Researcher: A glutamate sits amid arginines and hydrophobic side chains on the helical face of our target, an HTH merR-type domain-containing protein from the Terrabacteria group. The binder is a nanobody, and numbering is sequential along each chain.

Target: MIIGEFSRLTGISAYTLRYYEKKGLLHVERDGAGRRDYREADVEWVKFIKRLKDTGMLLRDIRHYSDLRYQGDKTMEERMELLVRHRRTVVEEQRKWAEYLENLDDKIEIYRERIDGGRG

Starting nanobody: QVQLQESGGGLVQPGGSLRLSCTASESKFYIVEMGWYRQISGKERELVARIYSASGEEDYSDSVKGRFTITRDNTKNTVYLQMNSLKRGDTAVYYCNAFGFLGTRLLDIWGQGTQVTVSS

A model of the two together, with the target as the first chain:
Amino acid sequence: MIIGEFSRLTGISAYTLRYYEKKGLLHVERDGAGRRDYREADVEWVKFIKRLKDTGMLLRDIRHYSDLRYQGDKTMEERMELLVRHRRTVVEEQRKWAEYLENLDDKIEIYRERIDGGRG
Amino acid sequence: QVQLQESGGGLVQPGGSLRLSCTASESKFYIVEMGWYRQISGKERELVARIYSASGEEDYSDSVKGRFTITRDNTKNTVYLQMNSLKRGDTAVYYCNAFGFLGTRLLDIWGQGTQVTVSS
């Protein structure tokens, strides 16, 4: 399918899709007219690339994951290993944000107590 | 039930060497990474070295680079830490760690620790 249709289907802008290709994350075939020809299998792959990016995986690491993926099933364990390493990063970010939220709630509670106690 | 069996600690003179080993007991435990952490008295537990099972990538703390080497026996759930040019500052309890899957559960398993003492 052509880039406009693929962009609509995935919810990913044409600019981002070209960027993914430029960075080697997504391999895109060309048709007889030299136009990009996206495959249906690429839909789930591109959505996964976006999830990795949204969860904070560095471009270099996403590229490494992609290179392994295009080598086929023989790299399955290495790909899982990269995702487990990324999971550790995500879990640490969750812990940090939980701490930040707790600190914010403490500050809000200080103001709520002052406002309630100031009515008098 | 996954248990780690550590060995190889002890007393050694400065400049000496020790070799630690650690074996995971459960055959169904799929190890993603194994390694060694240490706790110097009065300090937090810190990474010493780890090795990733699929890629073979090795991580070392800066304080041990060039002196310590981690290796894995490909046929067993065993890692070794060769500690050369030991310094008094390497005195610590060394803990084996394995991070992996038992079925769908991702587990972070720790050994009981082995004392390494560098003293004359």

Modeller: That glutamate is the target's E81. Every structure and outcome here is a computed estimate, not a measurement. Mutations are all in the nanobody, and each mutant is compared with the parent, the best design so far.

Researcher: What about Y30→N in CDR1 with S55→K in CDR2?

Modeller: Y30 hydrogen-bonds to target E77 and packs against it and M80, while S55 hydrogen-bonds to target E81. Predicted binding is reduced. No reliable pose emerges, so the cause is unclear.

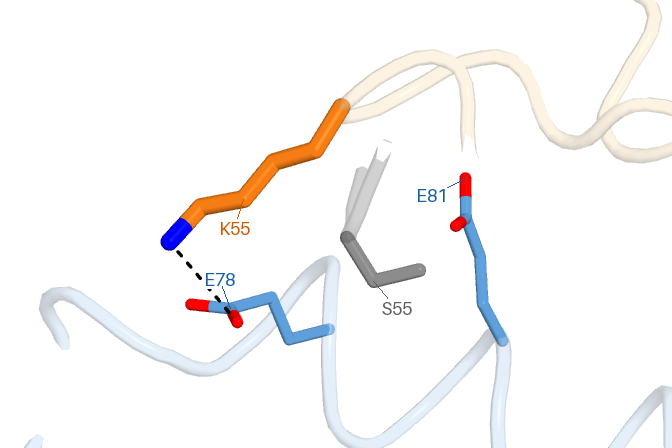
S55→K near target E78 and E81, with the old side chain gray, the new one orange and target residues blue. In every panel, a dashed line is a polar contact in that particular model; a bond that most other predictions lack is treated as absent in the text.

Researcher: And S53→Y with S55→G?

Modeller: Both serines bond to target E81 through the backbone. This mutant ranks lower, and its placement is uncertain. Glycine lacks a hydroxyl and tyrosine adds bulk; either might unsettle CDR2.

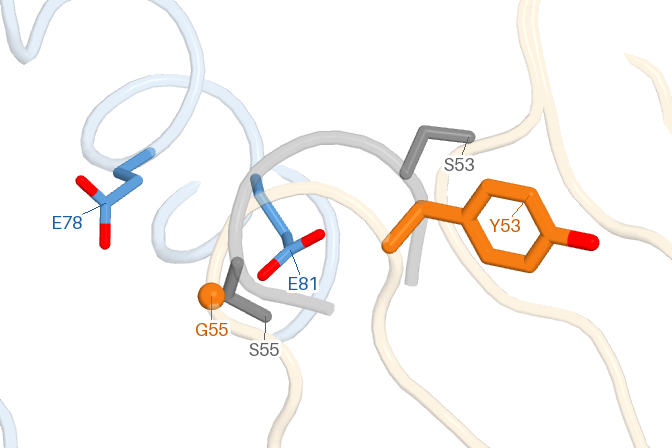
S55→G and S53→Y beside target E78 and E81.

Researcher: R50→L and S55→D, both in CDR2?

Modeller: R50 lies near the like-charged target R88, and S55 bonds to E81. The mutant is predicted to bind far worse. The pose is unresolved, but aspartate could be repelled by the target's glutamates.

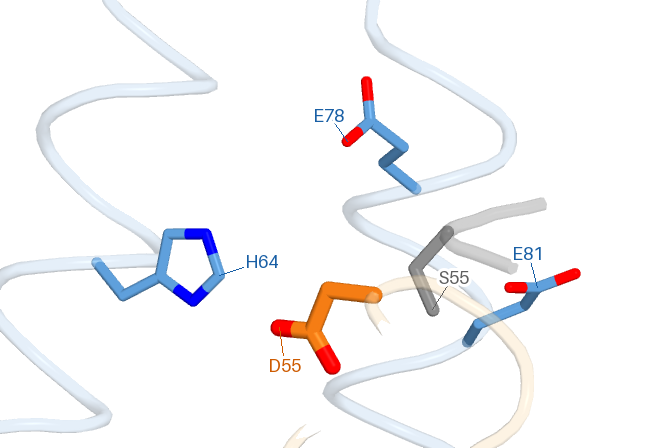
S55→D with target H64, E78 and E81.

Researcher: Suppose we combine Y52→L, S55→T and, in CDR3, F101→V.

Modeller: Y52 rests on target E81 and R85, S55 bonds to E81, and F101 covers target M80 and V84. Predicted binding drops sharply, with no dependable pose. Shrinking F101 may uncover that hydrophobic patch.

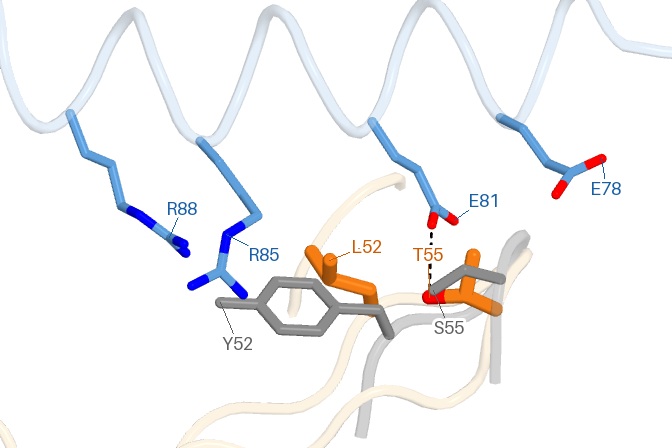
Y52→L and S55→T with target E78, E81, R85 and R88.

Researcher: What of Y52→F, S55→Y and F101→L?

Modeller: These replace the same contacts with target M80, E81, V84 and R85. The mutant ranks far lower and finds no convincing placement. A ring at 55 might crowd the loop, though that mutation isn't isolated.

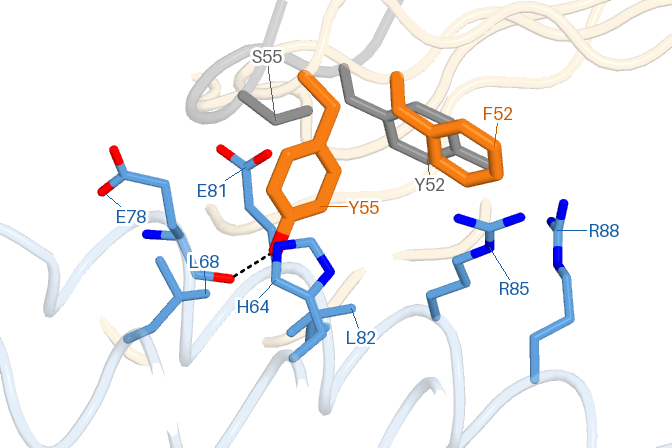
S55→Y and Y52→F amid target residues including E78, E81, R85 and R88.

Researcher: How about R50→Y, A54→V and E58→T?

Modeller: R50 faces target R88, A54 nestles against target E77, E78 and E81, and E58 has no lasting contact. Predicted binding is improved, making this the parent. Y50 packs on R88, V54 keeps alanine's contacts, T58 stays clear, and framework Y37 gains a hydrogen bond to target E92. Replacing charge repulsion with packing plausibly helps, although credit is shared.

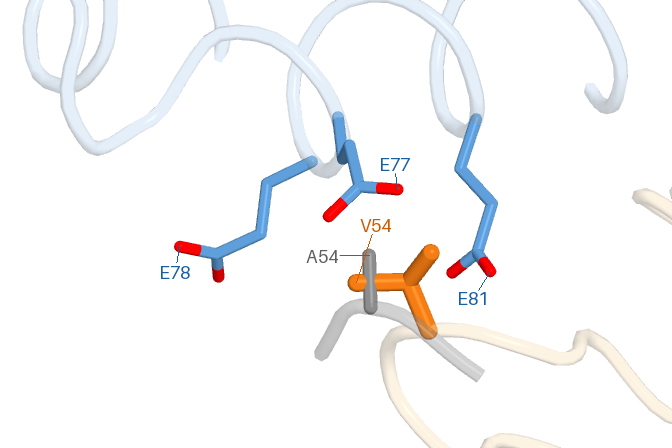
A54→V against target E77, E78 and E81.

Researcher: Next is S55→T with F99→Y and D108→L in CDR3.

Modeller: S55 bonds to target E81, F99 lies on target V84 and R87, and D108 forms a salt bridge with R87. Predicted binding is greatly reduced. No trustworthy pose explains it, but leucine cannot supply that bridge.

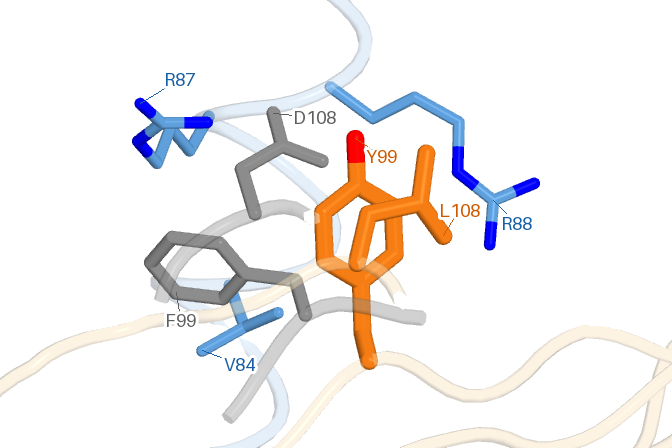
F99→Y and D108→L with target V84, R87 and R88.

Researcher: What if we make Y50→R, Y52→W and V54→A?

Modeller: Y50 packs on target R88, Y52 on E81 and R85, and V54 on the glutamate cluster. The mutant ranks lower. W52 and A54 keep those contacts, but R50 again confronts R88, a likely cost, and Y37 loses its bond to target E92.

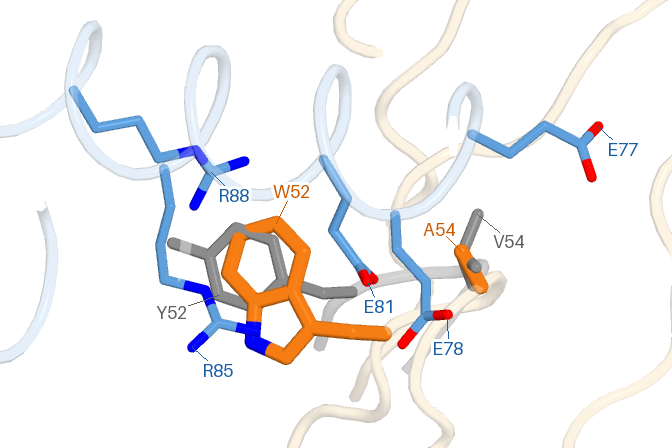
V54→A and Y52→W with target E77, E78, E81, R85 and R88.

Researcher: And Y30→P, Y50→R and V54→S?

Modeller: Y30 bonds to target E77, Y50 meets R88, and V54 spans E77, E78 and E81. This one is predicted to bind worse. P30 has no steady partner, S54 reaches only E81, and R50 sits by R88. Lost packing and repulsion may both contribute.

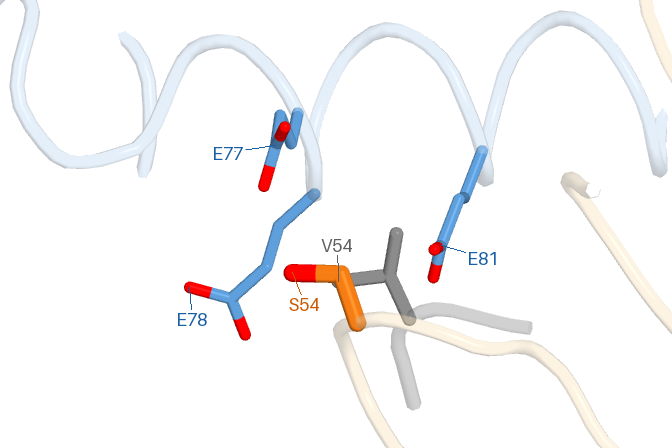
V54→S beside target E77, E78 and E81.

Researcher: Consider Y52→D, V54→H and, in CDR3, N97→Q.

Modeller: Y52 and V54 both touch target E81, and N97 hydrogen-bonds to target R88. The mutant ranks much lower, without a credible pose. Aspartate near E81 may be unfavorable, or histidine too bulky.

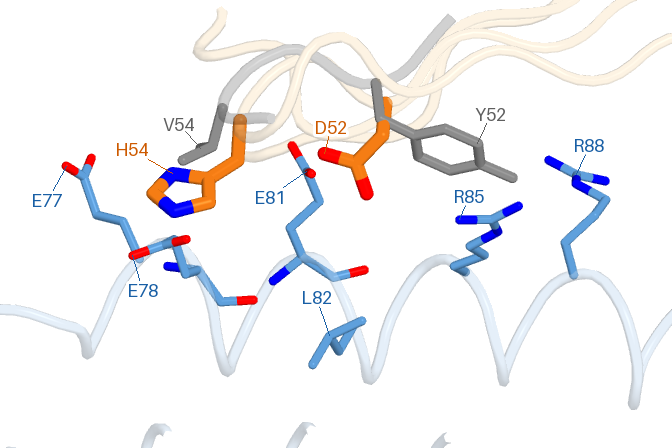
V54→H and Y52→D laid onto the parent's pose, near target residues including E77, E78, E81 and R85.

Researcher: What happens with Y30→F, E33→N and N97→L?

Modeller: Y30 bonds to target E77. E33 in CDR1 packs on target V84 and R88 and pairs with R88's charge, while N97 also bonds to R88. Predicted binding is strongly reduced. The pose is uncertain, but stripping polar partners from R88 is a plausible cause.

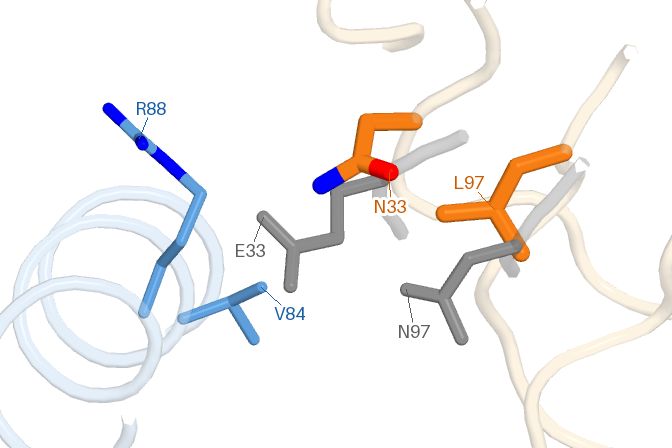
E33→N and N97→L with target V84 and R88.

Researcher: Then Y30→K, S55→T and E57→F?

Modeller: Y30 bonds to target E77, S55 to E81, and E57 in CDR2 forms a salt bridge with R85. The mutant ranks higher and becomes the parent. K30 makes no stable contact, and binder D59 loses its bridge to R85. However, T55 retains serine's bonds while packing on E78 and E81, and F57 lies against R85. Added packing may outweigh the lost polar contacts.

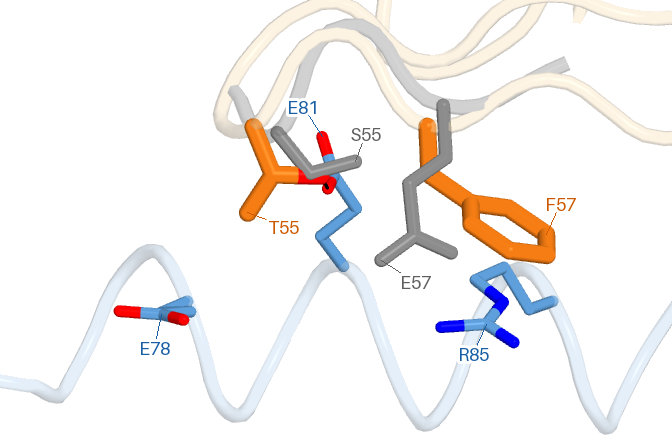
S55→T and E57→F with target E78, E81 and R85.

Researcher: What about Y52→G and F99→A?

Modeller: Y52 covers target E81, V84 and R85, and F99 covers V84 and R87. The mutant is predicted to bind better, so both mutations carry forward. G52 only grazes E81, and A99 V84. Binder Y37 and N97 lose hydrogen bonds, but F57 now reaches E81, and D59 bridges target R85 and R88. Removing bulk may let these neighbors settle closer.

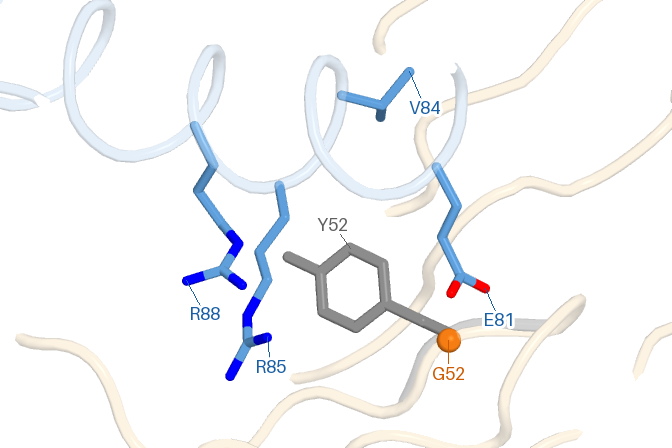
Y52→G with target E81, V84, R85 and R88.

Researcher: Now G52→S, T55→S and A99→M?

Modeller: G52 and A99 scarcely meet the target, while T55 packs on its E78 and E81 and bonds to E81. Predicted binding falls steeply. M99 contacts target V84 and R88, but the pose shifts, costing E33 its packing and framework R45 its bridge to target E92. Refilling the space may displace the nanobody.

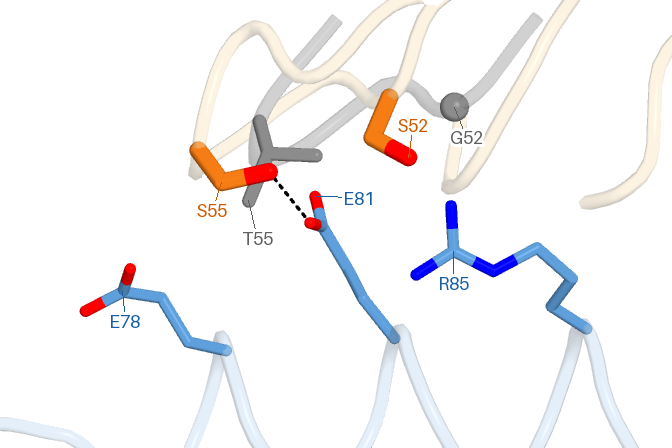
T55→S and G52→S near target E78, E81 and R85.

Researcher: How do E33→G, Y50→D and F57→W fare?

Modeller: E33 and Y50 both engage target R88, and F57 rests on E81 and R85. The mutant ranks far lower, with no reliable placement. An acid at 50 apparently cannot offset the other changes, perhaps because the packing around R88 is removed.

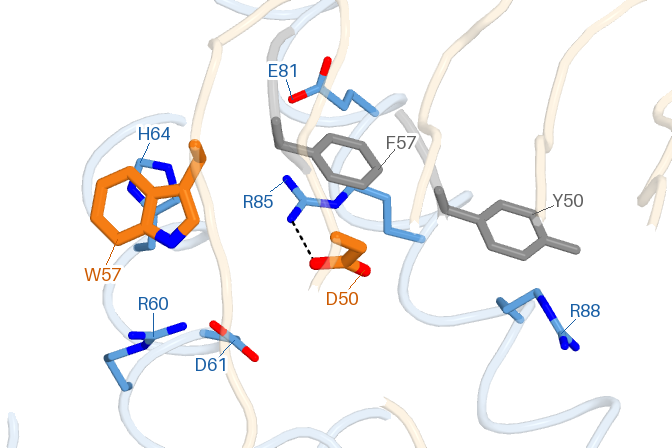
F57→W and Y50→D amid target residues including E81, R85 and R88.

Researcher: And Y50→H, G52→S and D59→S?

Modeller: Y50 packs on target R88, G52 brushes E81, and D59 bridges R85 and R88. It is predicted to bind much worse. H50 and S52 hydrogen-bond to R85, S59 loses contact, and E33 switches from R88 to R85, close to the like-charged E81. The new bonds seem poor compensation for abandoning R88.

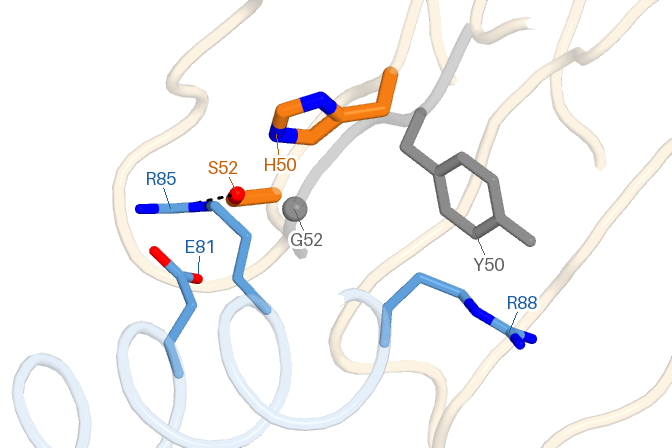
G52→S and Y50→H with target E81, R85 and R88.

Researcher: What of V32→H in CDR1 with A99→W?

Modeller: V32 sits against target M80, E81 and V84, and A99 just reaches V84. Predicted binding is heavily reduced. The pose is unresolved, though both larger side chains could crowd V84.

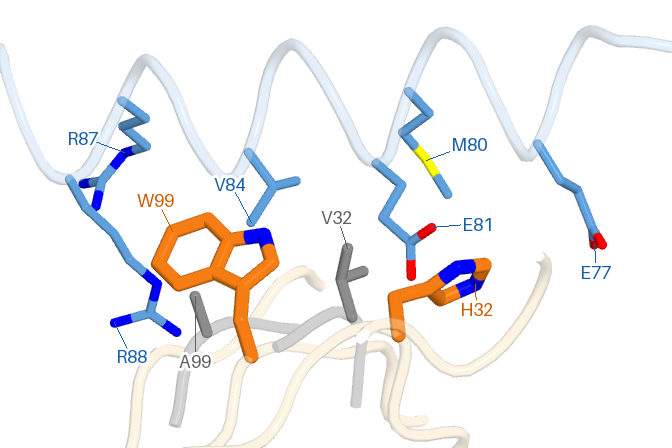
V32→H and A99→W amid target residues including M80, E81, V84 and R88.

Researcher: And V54→A with A99→E?

Modeller: V54 packs on target E77, E78 and E81, and A99 lightly touches V84. The mutant ranks far lower, with no dependable pose. Alanine at 54 allows a pose in earlier designs, so a charge beside hydrophobic V84 is suspect, but unproven.

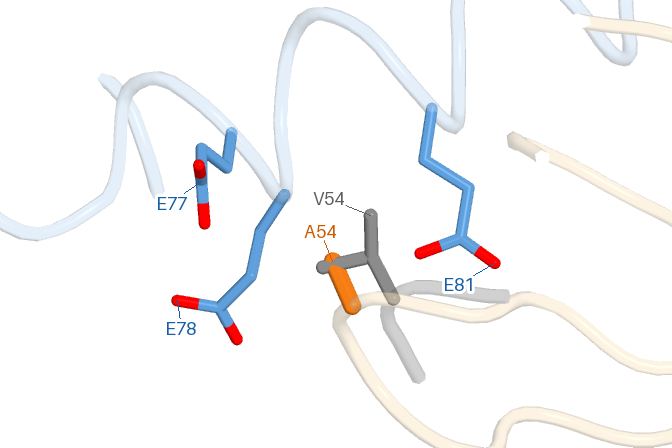
V54→A with target E77, E78 and E81.

Researcher: Which design is best overall?

Modeller: The one combining Y30→K, R50→Y, Y52→G, A54→V, S55→T, E57→F, E58→T and F99→A. It ranks far above the start, with moderate confidence in its predicted interface.

Final nanobody: QVQLQESGGGLVQPGGSLRLSCTASESKFKIVEMGWYRQISGKERELVAYIGSVTGFTDYSDSVKGRFTITRDNTKNTVYLQMNSLKRGDTAVYYCNAAGFLGTRLLDIWGQGTQVTVSS

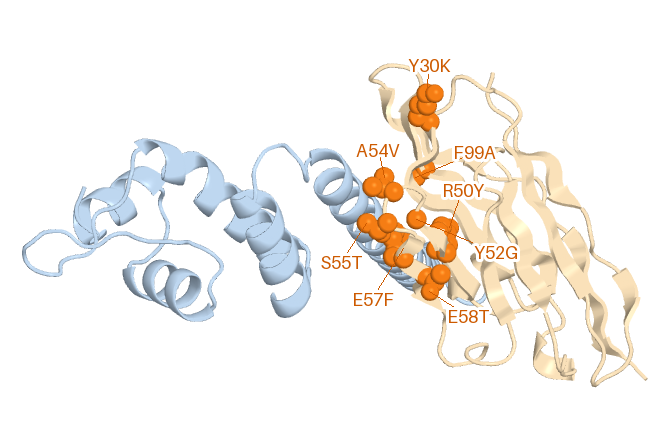
The final complex, with the target pale blue, the binder pale orange and changed side chains as orange spheres.

Researcher: What does this target want from a binder?

Modeller: The predictions favor CDR2 gripping target E81 through backbone bonds from S53, V54 and T55, with a small hydroxyl-bearing side chain at 55. Target M80 and V84 suit hydrophobic cover from binder V32, joined by F101 at M80. The target's arginines take both packing and acids: binder Y50 and E33 at R88, F57 at R85, D59 between the two, and L106 and D108 at R87. Framework Y37 and R45 meet target E92.

In this arrangement, keep binder positions 52 and 99 small. Avoid arginine at 50, bulk at 32, charge at 55, and removing the acids that face the arginines. Since every mutant combines mutations, each single-position preference remains an inference.